# Reshaping a minibinder against a periplasmic heavy metal sensor

How does a small protein hold on to a surface that is both oily and charged? This site on a periplasmic heavy metal sensor from Gammaproteobacteria mixes methionine, leucine and valine with lysine and arginine. A binder has to cover the nonpolar groups while leaving the charged ones either water or a suitable partner.

Target sequence: MKKIVCSALMLLFAFGSVHAADMDKAKLMAAVKHAHPLPNLMRVIVKNQDMLALSEEQKQSVADWMEKHRPIVKELAMSIRDGEKALHEAALNGATKEEMMAKLDELLKKRREIAELKIDCRDTMRNLLGYDKLQEVLELYKDM

Starting binder, 74 residues: MDEELKKLLEENFGDPDKLADFIEFFKDKGGTVQELLDLIEEVGAENNIDVESLTDFIQWYTLEELAKIFRAAR

This is the structural model for those sequences.
Amino acid sequence: MKKIVCSALMLLFAFGSVHAADMDKAKLMAAVKHAHPLPNLMRVIVKNQDMLALSEEQKQSVADWMEKHRPIVKELAMSIRDGEKALHEAALNGATKEEMMAKLDELLKKRREIAELKIDCRDTMRNLLGYDKLQEVLELYKDM
Amino acid sequence: MDEELKKLLEENFGDPDKLADFIEFFKDKGGTVQELLDLIEEVGAENNIDVESLTDFIQWYTLEELAKIFRAAR
């Protein structure tokens, strides 16, 4: 038993530097998955405003919407990251099922809030840009 | 896009402290969040890494805020 565990640790050490780098990247990417699985349409719109031929009024409306929602998105994204970390640590530190389910419920509530914001973003952009331009945004996203 | 900047980002991509160092360097050179997003997307495409969640996060913050966030994440 001890010999087998030591051998497994030596194998993990031999691949550890490459595996550890992959784990660090995966850990970073997991920490920023606040809005998964909804698509990031705002990035596509902002990046392609000239290709989409947005008017100056449309560009300003998109910017205004983003600035209005920036504080809420920042708070939700950080709360989700911190809540996931807290739930993870609770699981490792002997928290009860009731304690962990309560943390999970708060986390899911915040994920629902960011998802609603993403859906409202799409619908608002449809109203601001019009149906045809939103369809162009969706095609640009799919081609990414 | 500056090939040296892409290479530096690639080297630091998976380490929060090194990513924070890159972001502070990029900010000190006059970089913008939009330029950082472009750079991340290029690096992701070249390395077959899906960076959508990362850019979805980054797009809402300043470079100063991002450096602090990533330094605290280790």

All structures and binding changes here are computed by a model, not measured. Each trial makes substitutions in the working design, the best binder so far, and is compared with it.

## Trial 1: Asp38Glu and Gln59Arg

With Asp38Glu and Gln59Arg, the binder's predicted hold on the target is much looser. In the working design, Asp38 in helix 3 forms a salt bridge with target Arg43, and Gln59 in helix 4 hydrogen-bonds to target Asn40. The variant cannot be placed reliably. An added arginine may suit this basic surface poorly, but its effect cannot be separated from that of the longer acid.

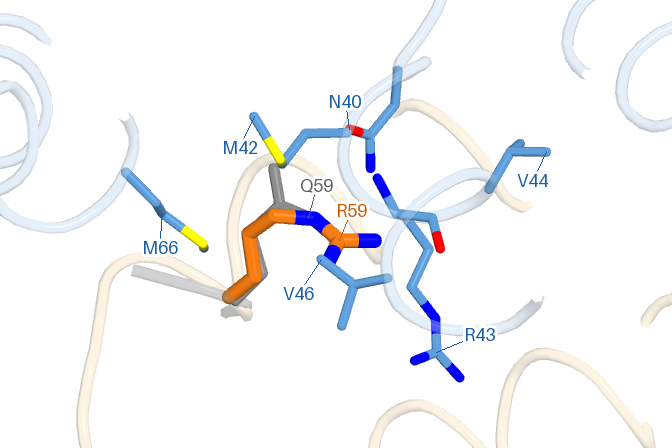
Gln59Arg, overlaid on the working design's pose near target Asn40 and Arg43, with the old side chain gray, the new one orange and target residues blue. Dashes in these pictures mark polar contacts in a single prediction; a bond that most other predictions lack is treated as absent in the text.

## Trial 2: Gln34Met, Leu37Pro, Ile49Phe and Ile69Met

Introducing these substitutions greatly decreases predicted affinity. Beforehand, binder Gln34 and Leu37 meet target Arg43, while Ile49 rests against target Lys25 and Ile69 against target Met78. No dependable binding geometry emerges afterward. Proline inside helix 3 is one plausible cause, since it cannot donate a helical backbone hydrogen bond.

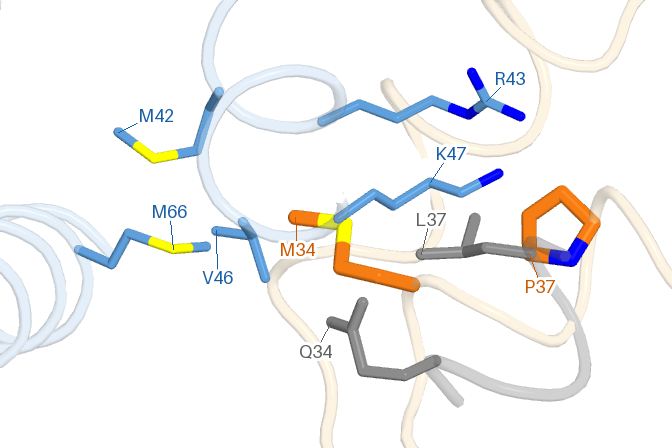
Gln34Met and Leu37Pro near target Arg43, Val46 and Lys47.

## Trial 3: Asp38Gly, Glu52Asp, Asp56Glu and Ile69Met

All told, this variant is predicted to bind far more weakly, and its position is uncertain. In binder helix 4, Glu52 normally hydrogen-bonds to the target's Asn40 backbone and Tyr141, while Asp56 pairs with target Lys118. Swapping these acids preserves charge but alters reach, which may matter. Gly38 also gives up the carboxylate facing target Arg43.

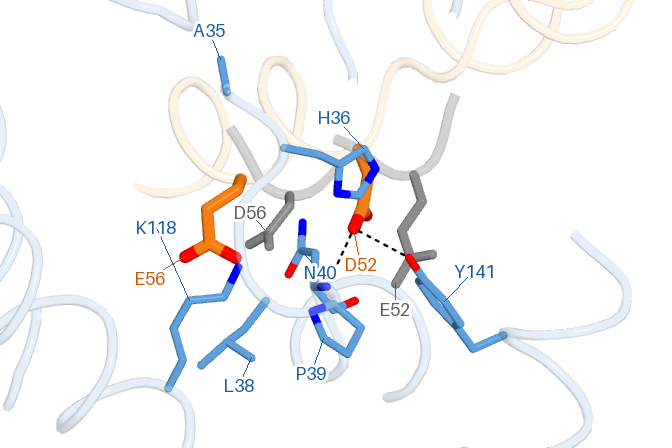
Glu52Asp and Asp56Glu near target Asn40, Lys118 and Tyr141.

## Trial 4: Gly14Arg and Phe57Val

When you put Gly14Arg and Phe57Val into the binder, predicted affinity falls. Phe57 in helix 4 spans target Val32, His34, Ala77 and Met78, whereas valine reaches only Val32. The binder shifts, trading contacts elsewhere, and its loop residue Arg14 finds no lasting partner. Valine may be too small to replace the ring.

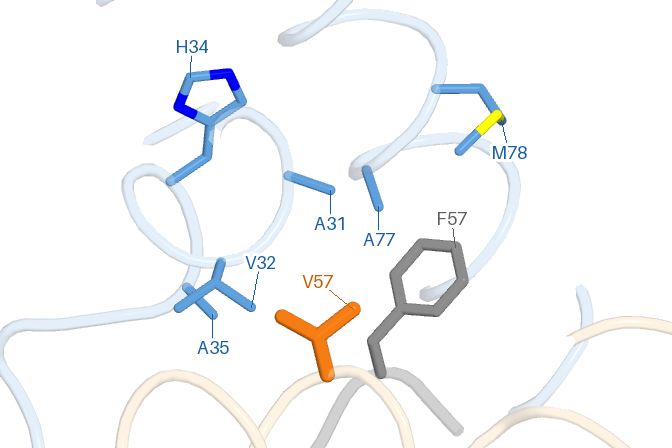
Phe57Val among target Val32, His34, Ala77 and Met78.

## Trial 5: Leu54Gly and Phe70Met

This pair, placed in the working design, shifts predicted binding sharply for the worse. Gly54 loses the leucine's packing against target Met29 and Val32. Binder position 70, in helix 5, leaves target Leu28 for the target's Phe13 as the binder moves. Lost nonpolar coverage is a likely contributor, and glycine may also loosen helix 4.

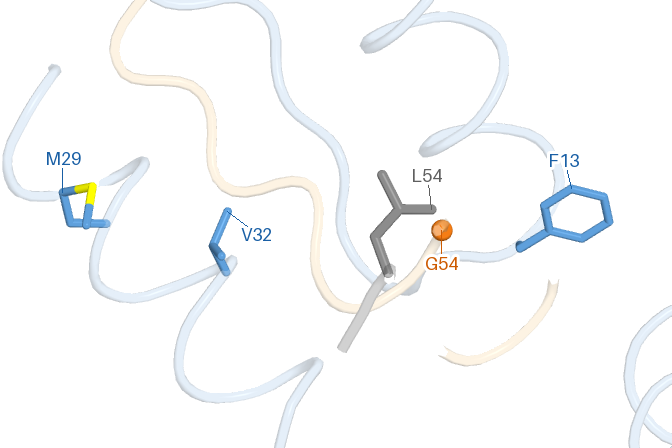
Leu54Gly with target Phe13, Met29 and Val32.

## Trial 6: Asn48Lys and Ala73Met

For this variant, binding is predicted to improve. Ala73 in binder helix 5 has no regular partner, but methionine reaches target Ala31, and binder Phe13 gains contact with target Met29. Loop position 48 stays unengaged. Extra nonpolar packing is a reasonable explanation, although neither substitution is tested alone. Both enter the working design.

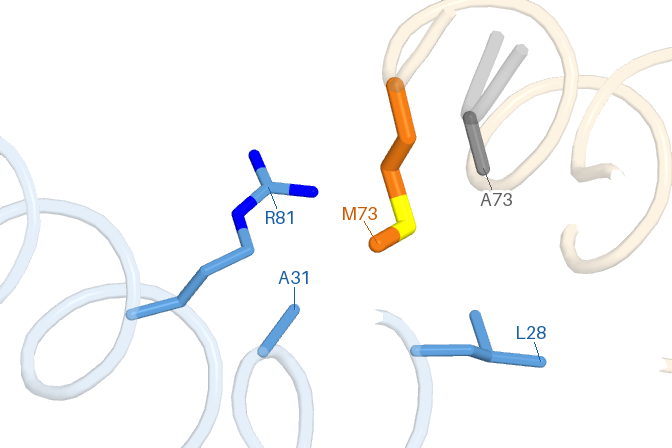
Ala73Met near target Leu28, Ala31 and Arg81.

## Trial 7: Gln34Leu, Ile49Leu, Asp50Gln and Glu52Met

These substitutions make the modelled hold much looser. Binder Met52 still lies against target Asn40 and Tyr141 but lacks the glutamate's hydrogen bonds. Leu34 likewise loses the hydrogen bond to target Arg43, and Leu49 leaves target Lys25. New contacts, from Gln50 to target Met29 and Lys48 to target Met144, apparently do not compensate.

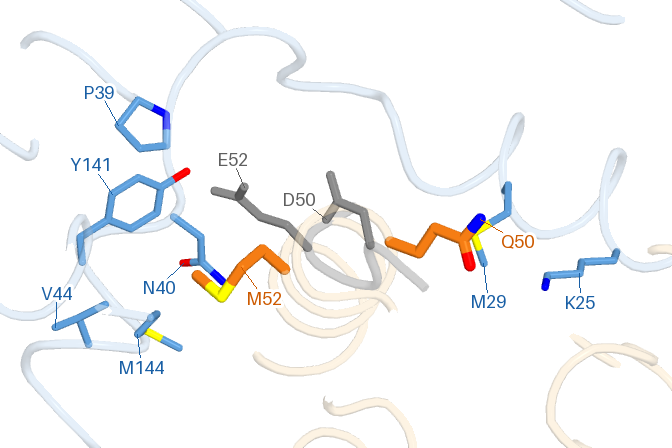
Glu52Met and Asp50Gln near target Met29, Asn40 and Tyr141.

## Trial 8: Glu52Val and Phe57Met

Introducing Glu52Val and Phe57Met lowers computed affinity steeply, leaving no trustworthy complex. Binder helix 4 loses both the carboxylate that bonds to target Asn40 and Tyr141 and the ring beside target Val32 and His34. Either loss could account for the result.

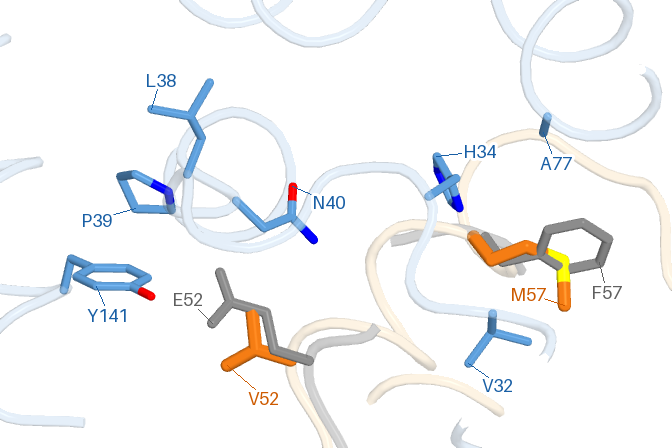
Phe57Met and Glu52Val near target Val32, His34, Asn40 and Tyr141.

## Trial 9: Glu41His and Glu52Gln

Overall, this variant is expected to bind far more weakly. Glu41 in binder helix 3 ordinarily forms salt bridges with target Arg43 and Lys47, which a mostly neutral histidine would struggle to keep. Gln52 retains glutamate's length without its charge. Lost acidity may be responsible, but the modelled arrangement is too uncertain to tell.

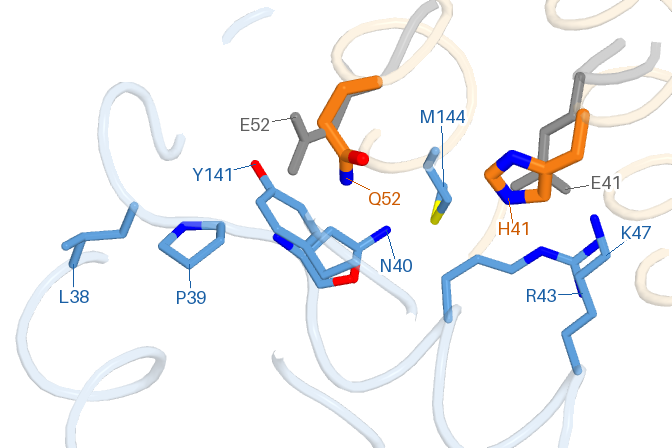
Glu52Gln and Glu41His, overlaid on the working design's pose near target Asn40, Arg43, Lys47 and Tyr141.

## Trial 10: Ser53Pro and Tyr61Phe

When you put Ser53Pro and Tyr61Phe into the binder, predicted affinity rises. Pro53 keeps contact with target Lys33 and adds Met29. It sits near the start of helix 4, where proline is generally easier to accommodate. In the following loop, Phe61 stays against target Lys74 and adds Met78, while binder Gln59 gains a backbone hydrogen bond with target Arg70. Better coverage of the methionines may explain the gain, and both substitutions are kept.

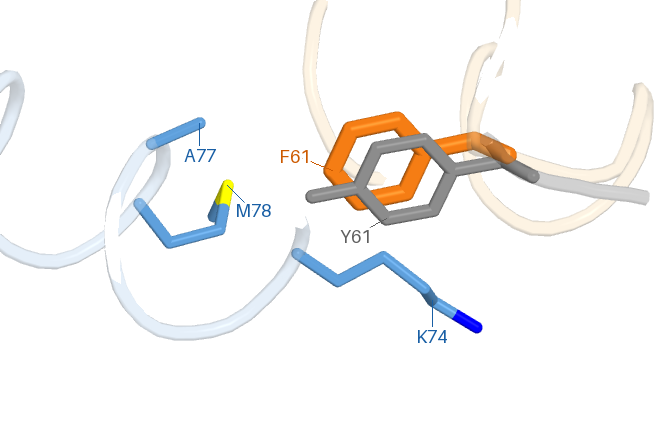
Tyr61Phe near target Lys74, Ala77 and Met78.

## Trial 11: Asp2Glu, Ile49Leu, Leu54Phe and Phe61Met

In the working design, this set has a strongly unfavorable effect on predicted binding. Binder Phe54 extends its contact from target Met29 to Leu28 and Val32, but Met61 loses target Met78 and Leu49 loses target Lys25. Position 2 remains unengaged. Broader packing at one position does not guarantee a better interface.

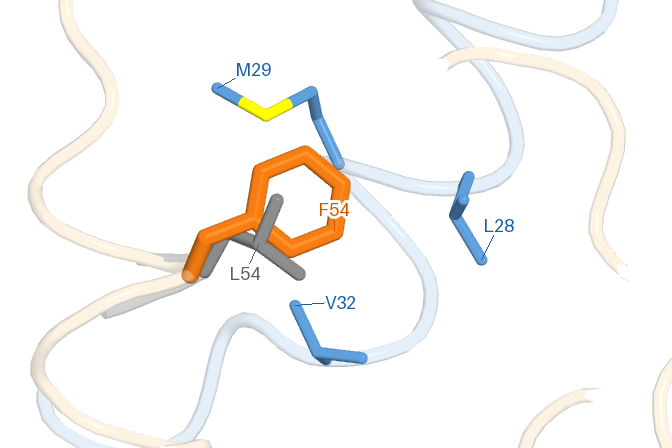
Leu54Phe near target Leu28, Met29 and Val32.

## Trial 12: Asp50Tyr, Phe57Leu, Phe61Glu and Phe70Ile

For this variant, computed binding deteriorates severely, with no clear placement on the target. Binder Asp50 only grazes target Met29, but the replaced phenylalanines cover a stretch that includes target Leu28, Val32 and Met78. Smaller side chains, with a charge at position 61, probably match that surface poorly.

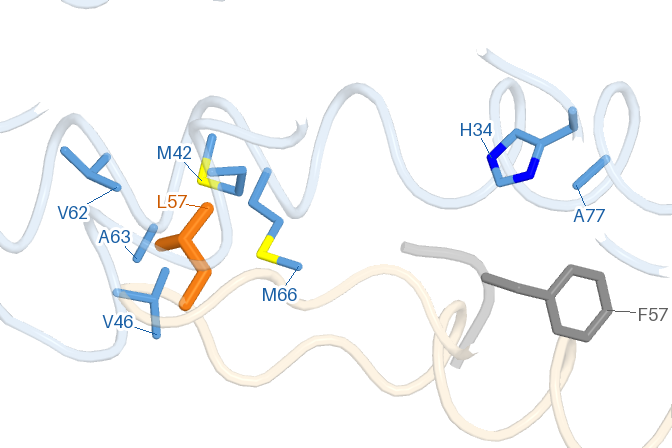
Phe57Leu, overlaid on the working design's pose, with target His34, Met66 and Ala77.

## Trial 13: Gln34Glu and Ile58Ala

With Gln34Glu and Ile58Ala, the predicted hold is about the same. Binder position 34 goes from hydrogen-bonding to target Arg43 to merely brushing it, which suggests that this bond is dispensable. Position 58 in helix 4 has no consistent target contact in either form, though binder Phe57 loses target His34. Neither substitution is kept.

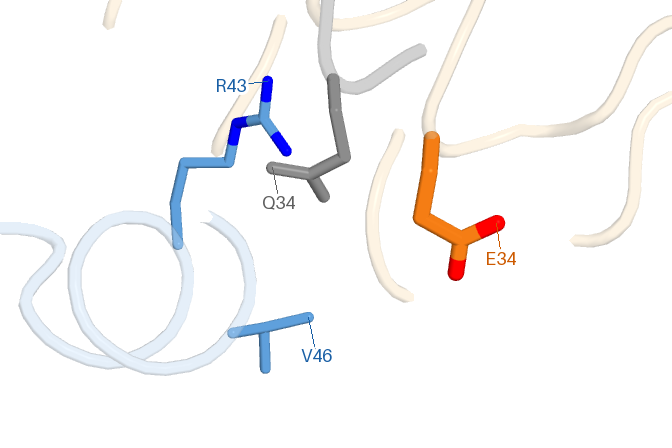
Gln34Glu near target Arg43 and Val46.

## Trial 14: Asp15Asn, Glu41Met, Phe57Tyr and Met73Trp

Introducing these substitutions decreases predicted affinity. Binder Met73, now resting on target Leu28, becomes a tryptophan that also reaches Ala31, Val32 and Arg81. However, Met41 trades its salt bridges for contact with target Met144, Tyr57 and Ile69 lose target Met78, and Phe70 loses target Leu28. The losses seem to dominate, even though binder Asp38 picks up target Lys47. Position 15 stays unengaged.

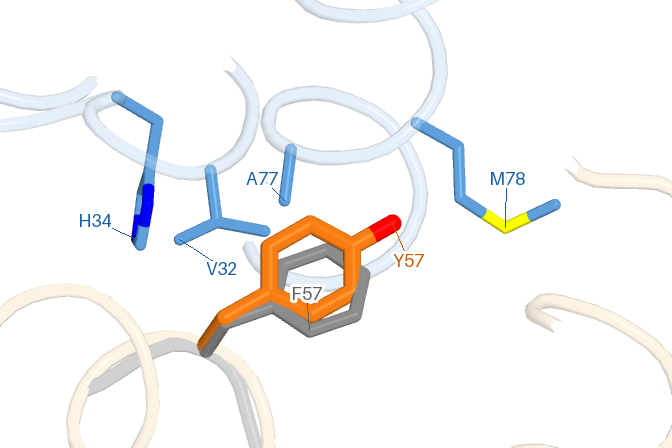
Phe57Tyr among target Val32, His34, Ala77 and Met78.

## Trial 15: Asn12Tyr, Phe13Thr, Glu52Asp and Glu65Trp

Taken together, these substitutions give far weaker modelled binding and no reliable geometry. They remove the binder's Phe13 ring from target Lys25 and Met29, shorten the acid at position 52 and eliminate the charge that pairs Glu65 with target Lys74. The cause cannot be narrowed to one of them.

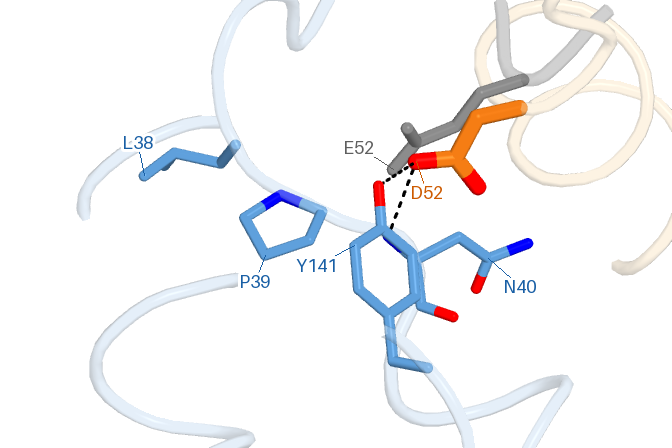
Glu52Asp near target Leu38, Pro39, Asn40 and Tyr141.

## Trial 16: Glu4Gln, Lys29Glu, Glu52Asp and Ile69Asn

When you make these substitutions, predicted affinity plunges and the binder's position becomes doubtful. Binder positions 4 and 29 have no regular target partners beforehand. Suspicion therefore falls on the shortened acid at position 52 and on polar Asn69, which replaces an isoleucine lying against target Met78.

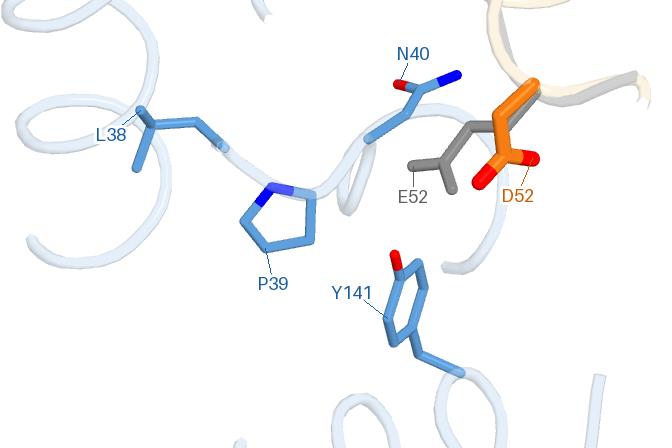
Glu52Asp, overlaid on the working design's pose near target Asn40 and Tyr141.

## Trial 17: Glu4Arg, Phe13Ile, Asp56Asn and Phe57Ile

Placed in the working design, this combination sets predicted binding back a long way. Binder Asn56 keeps target Asn40 but loses His34 and the Lys118 salt bridge. Ile57 gives up target Val32 and Met78, Ile13 disengages, and Arg4 finds no partner. The binder also shifts, perhaps because helix 4 loses charge pairing and packing together.

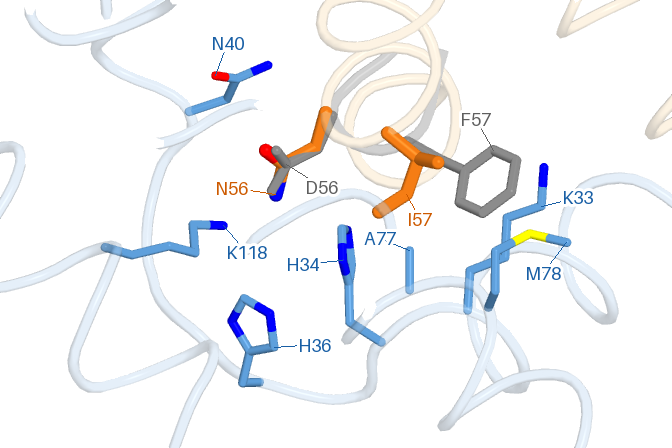
Asp56Asn and Phe57Ile near target His34, Asn40, Ala77 and Lys118.

## Trial 18: Lys6Leu, Glu10Asp, Phe13Met and Gln34Glu

For this variant, binding is expected to improve. In binder helix 1, Glu10 hardly meets target Lys25, whereas Asp10 forms a salt bridge and a backbone hydrogen bond with it. Met13 retains target Lys25 but loses Met29, and Leu6 stays unengaged. Hydrogen bonds from binder position 34 to target Arg43 and from Gln59 to target Arg70 disappear. The new pairing with Lys25 may outweigh these losses, though no trial isolates it. All four substitutions are kept.

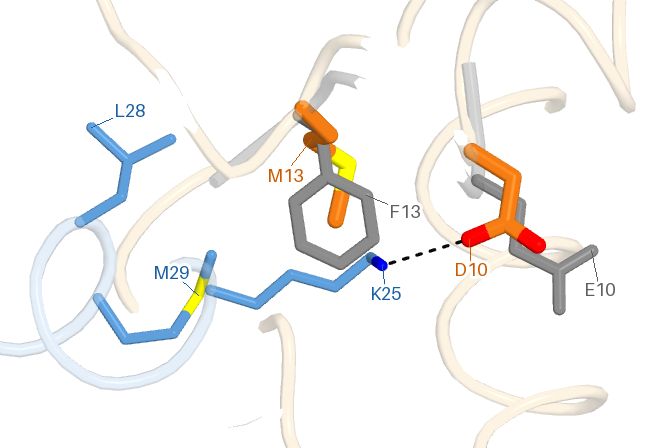
Phe13Met and Glu10Asp near target Lys25, Leu28 and Met29.

## Trial 19: Glu52Lys and Glu65Met

With Glu52Lys and Glu65Met, the computed hold is much looser, and no convincing complex emerges. Lysine's side chain cannot accept hydrogen bonds from target Asn40 and Tyr141 as glutamate can, and Met65 in binder helix 5 cannot form a salt bridge with target Lys74. Both losses plausibly contribute.

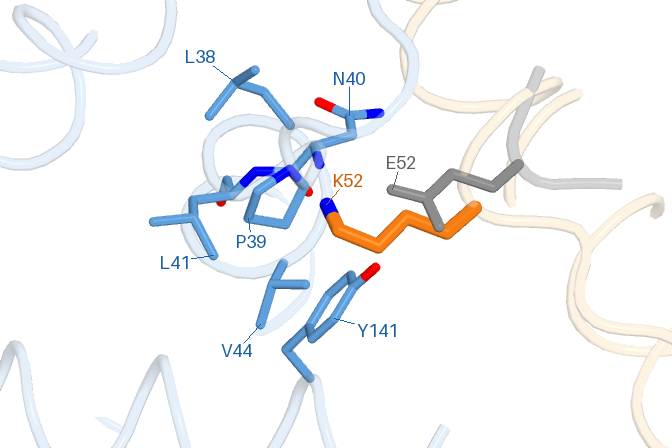
Glu52Lys, overlaid on the working design's pose near target Pro39, Asn40 and Tyr141.

## The resulting design

The best design comes from trial 18 and carries Lys6Leu, Glu10Asp, Phe13Met, Gln34Glu, Asn48Lys, Ser53Pro, Tyr61Phe and Ala73Met. It is predicted to bind far better than the starting binder, and its interface is modelled with confidence.

Final sequence: MDEELLKLLDENMGDPDKLADFIEFFKDKGGTVEELLDLIEEVGAENKIDVEPLTDFIQWFTLEELAKIFRAMR

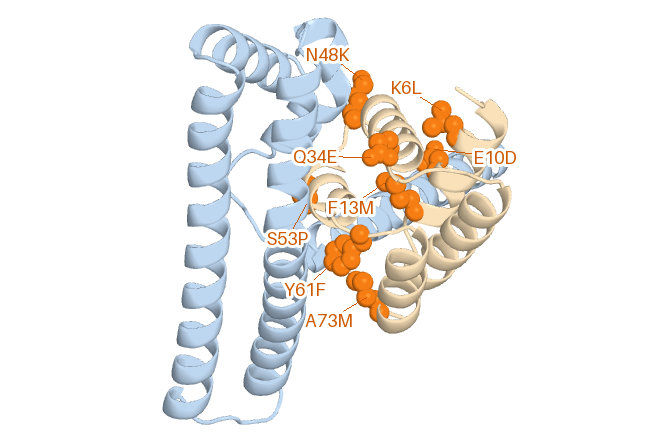
The whole final complex, with the target pale blue, the binder pale orange and side chains that differ from the start as orange spheres.

## What this target wants from a binder

The predictions favor an interface centered on binder helix 4. Glu52 offers the charge and reach to bond with the target's Asn40 backbone and Tyr141, while Phe57 lays a nonpolar ring across target Val32, His34, Ala77 and Met78. Every variant altering either position fares worse, although always alongside other substitutions.

Around this center, they favor nonpolar side chains: binder Pro53 and Leu54 against target Met29, Phe61 and Ile69 against target Met78, Phe70 against target Leu28, and Met13 and Ile49 along target Lys25. Binder Met73 changes partners between models and ends beside target Arg81. Binder Trp60 covers target Met66, Arg70 and Val73, but is never varied.

They also favor acids opposite the target's basic residues: binder Asp10 facing Lys25, Asp38 facing Arg43, Glu41 facing Arg43 and Lys47, Asp56 facing Lys118, and Glu65 facing Lys74. The hydrogen bond at binder position 34 appears optional.

The predictions argue against neutralizing those acids, shortening Glu52, replacing Phe57, or putting proline within helix 3 or glycine within helix 4. They favor adding contacts at the edges of the site while keeping its central hydrogen bonds and packing intact.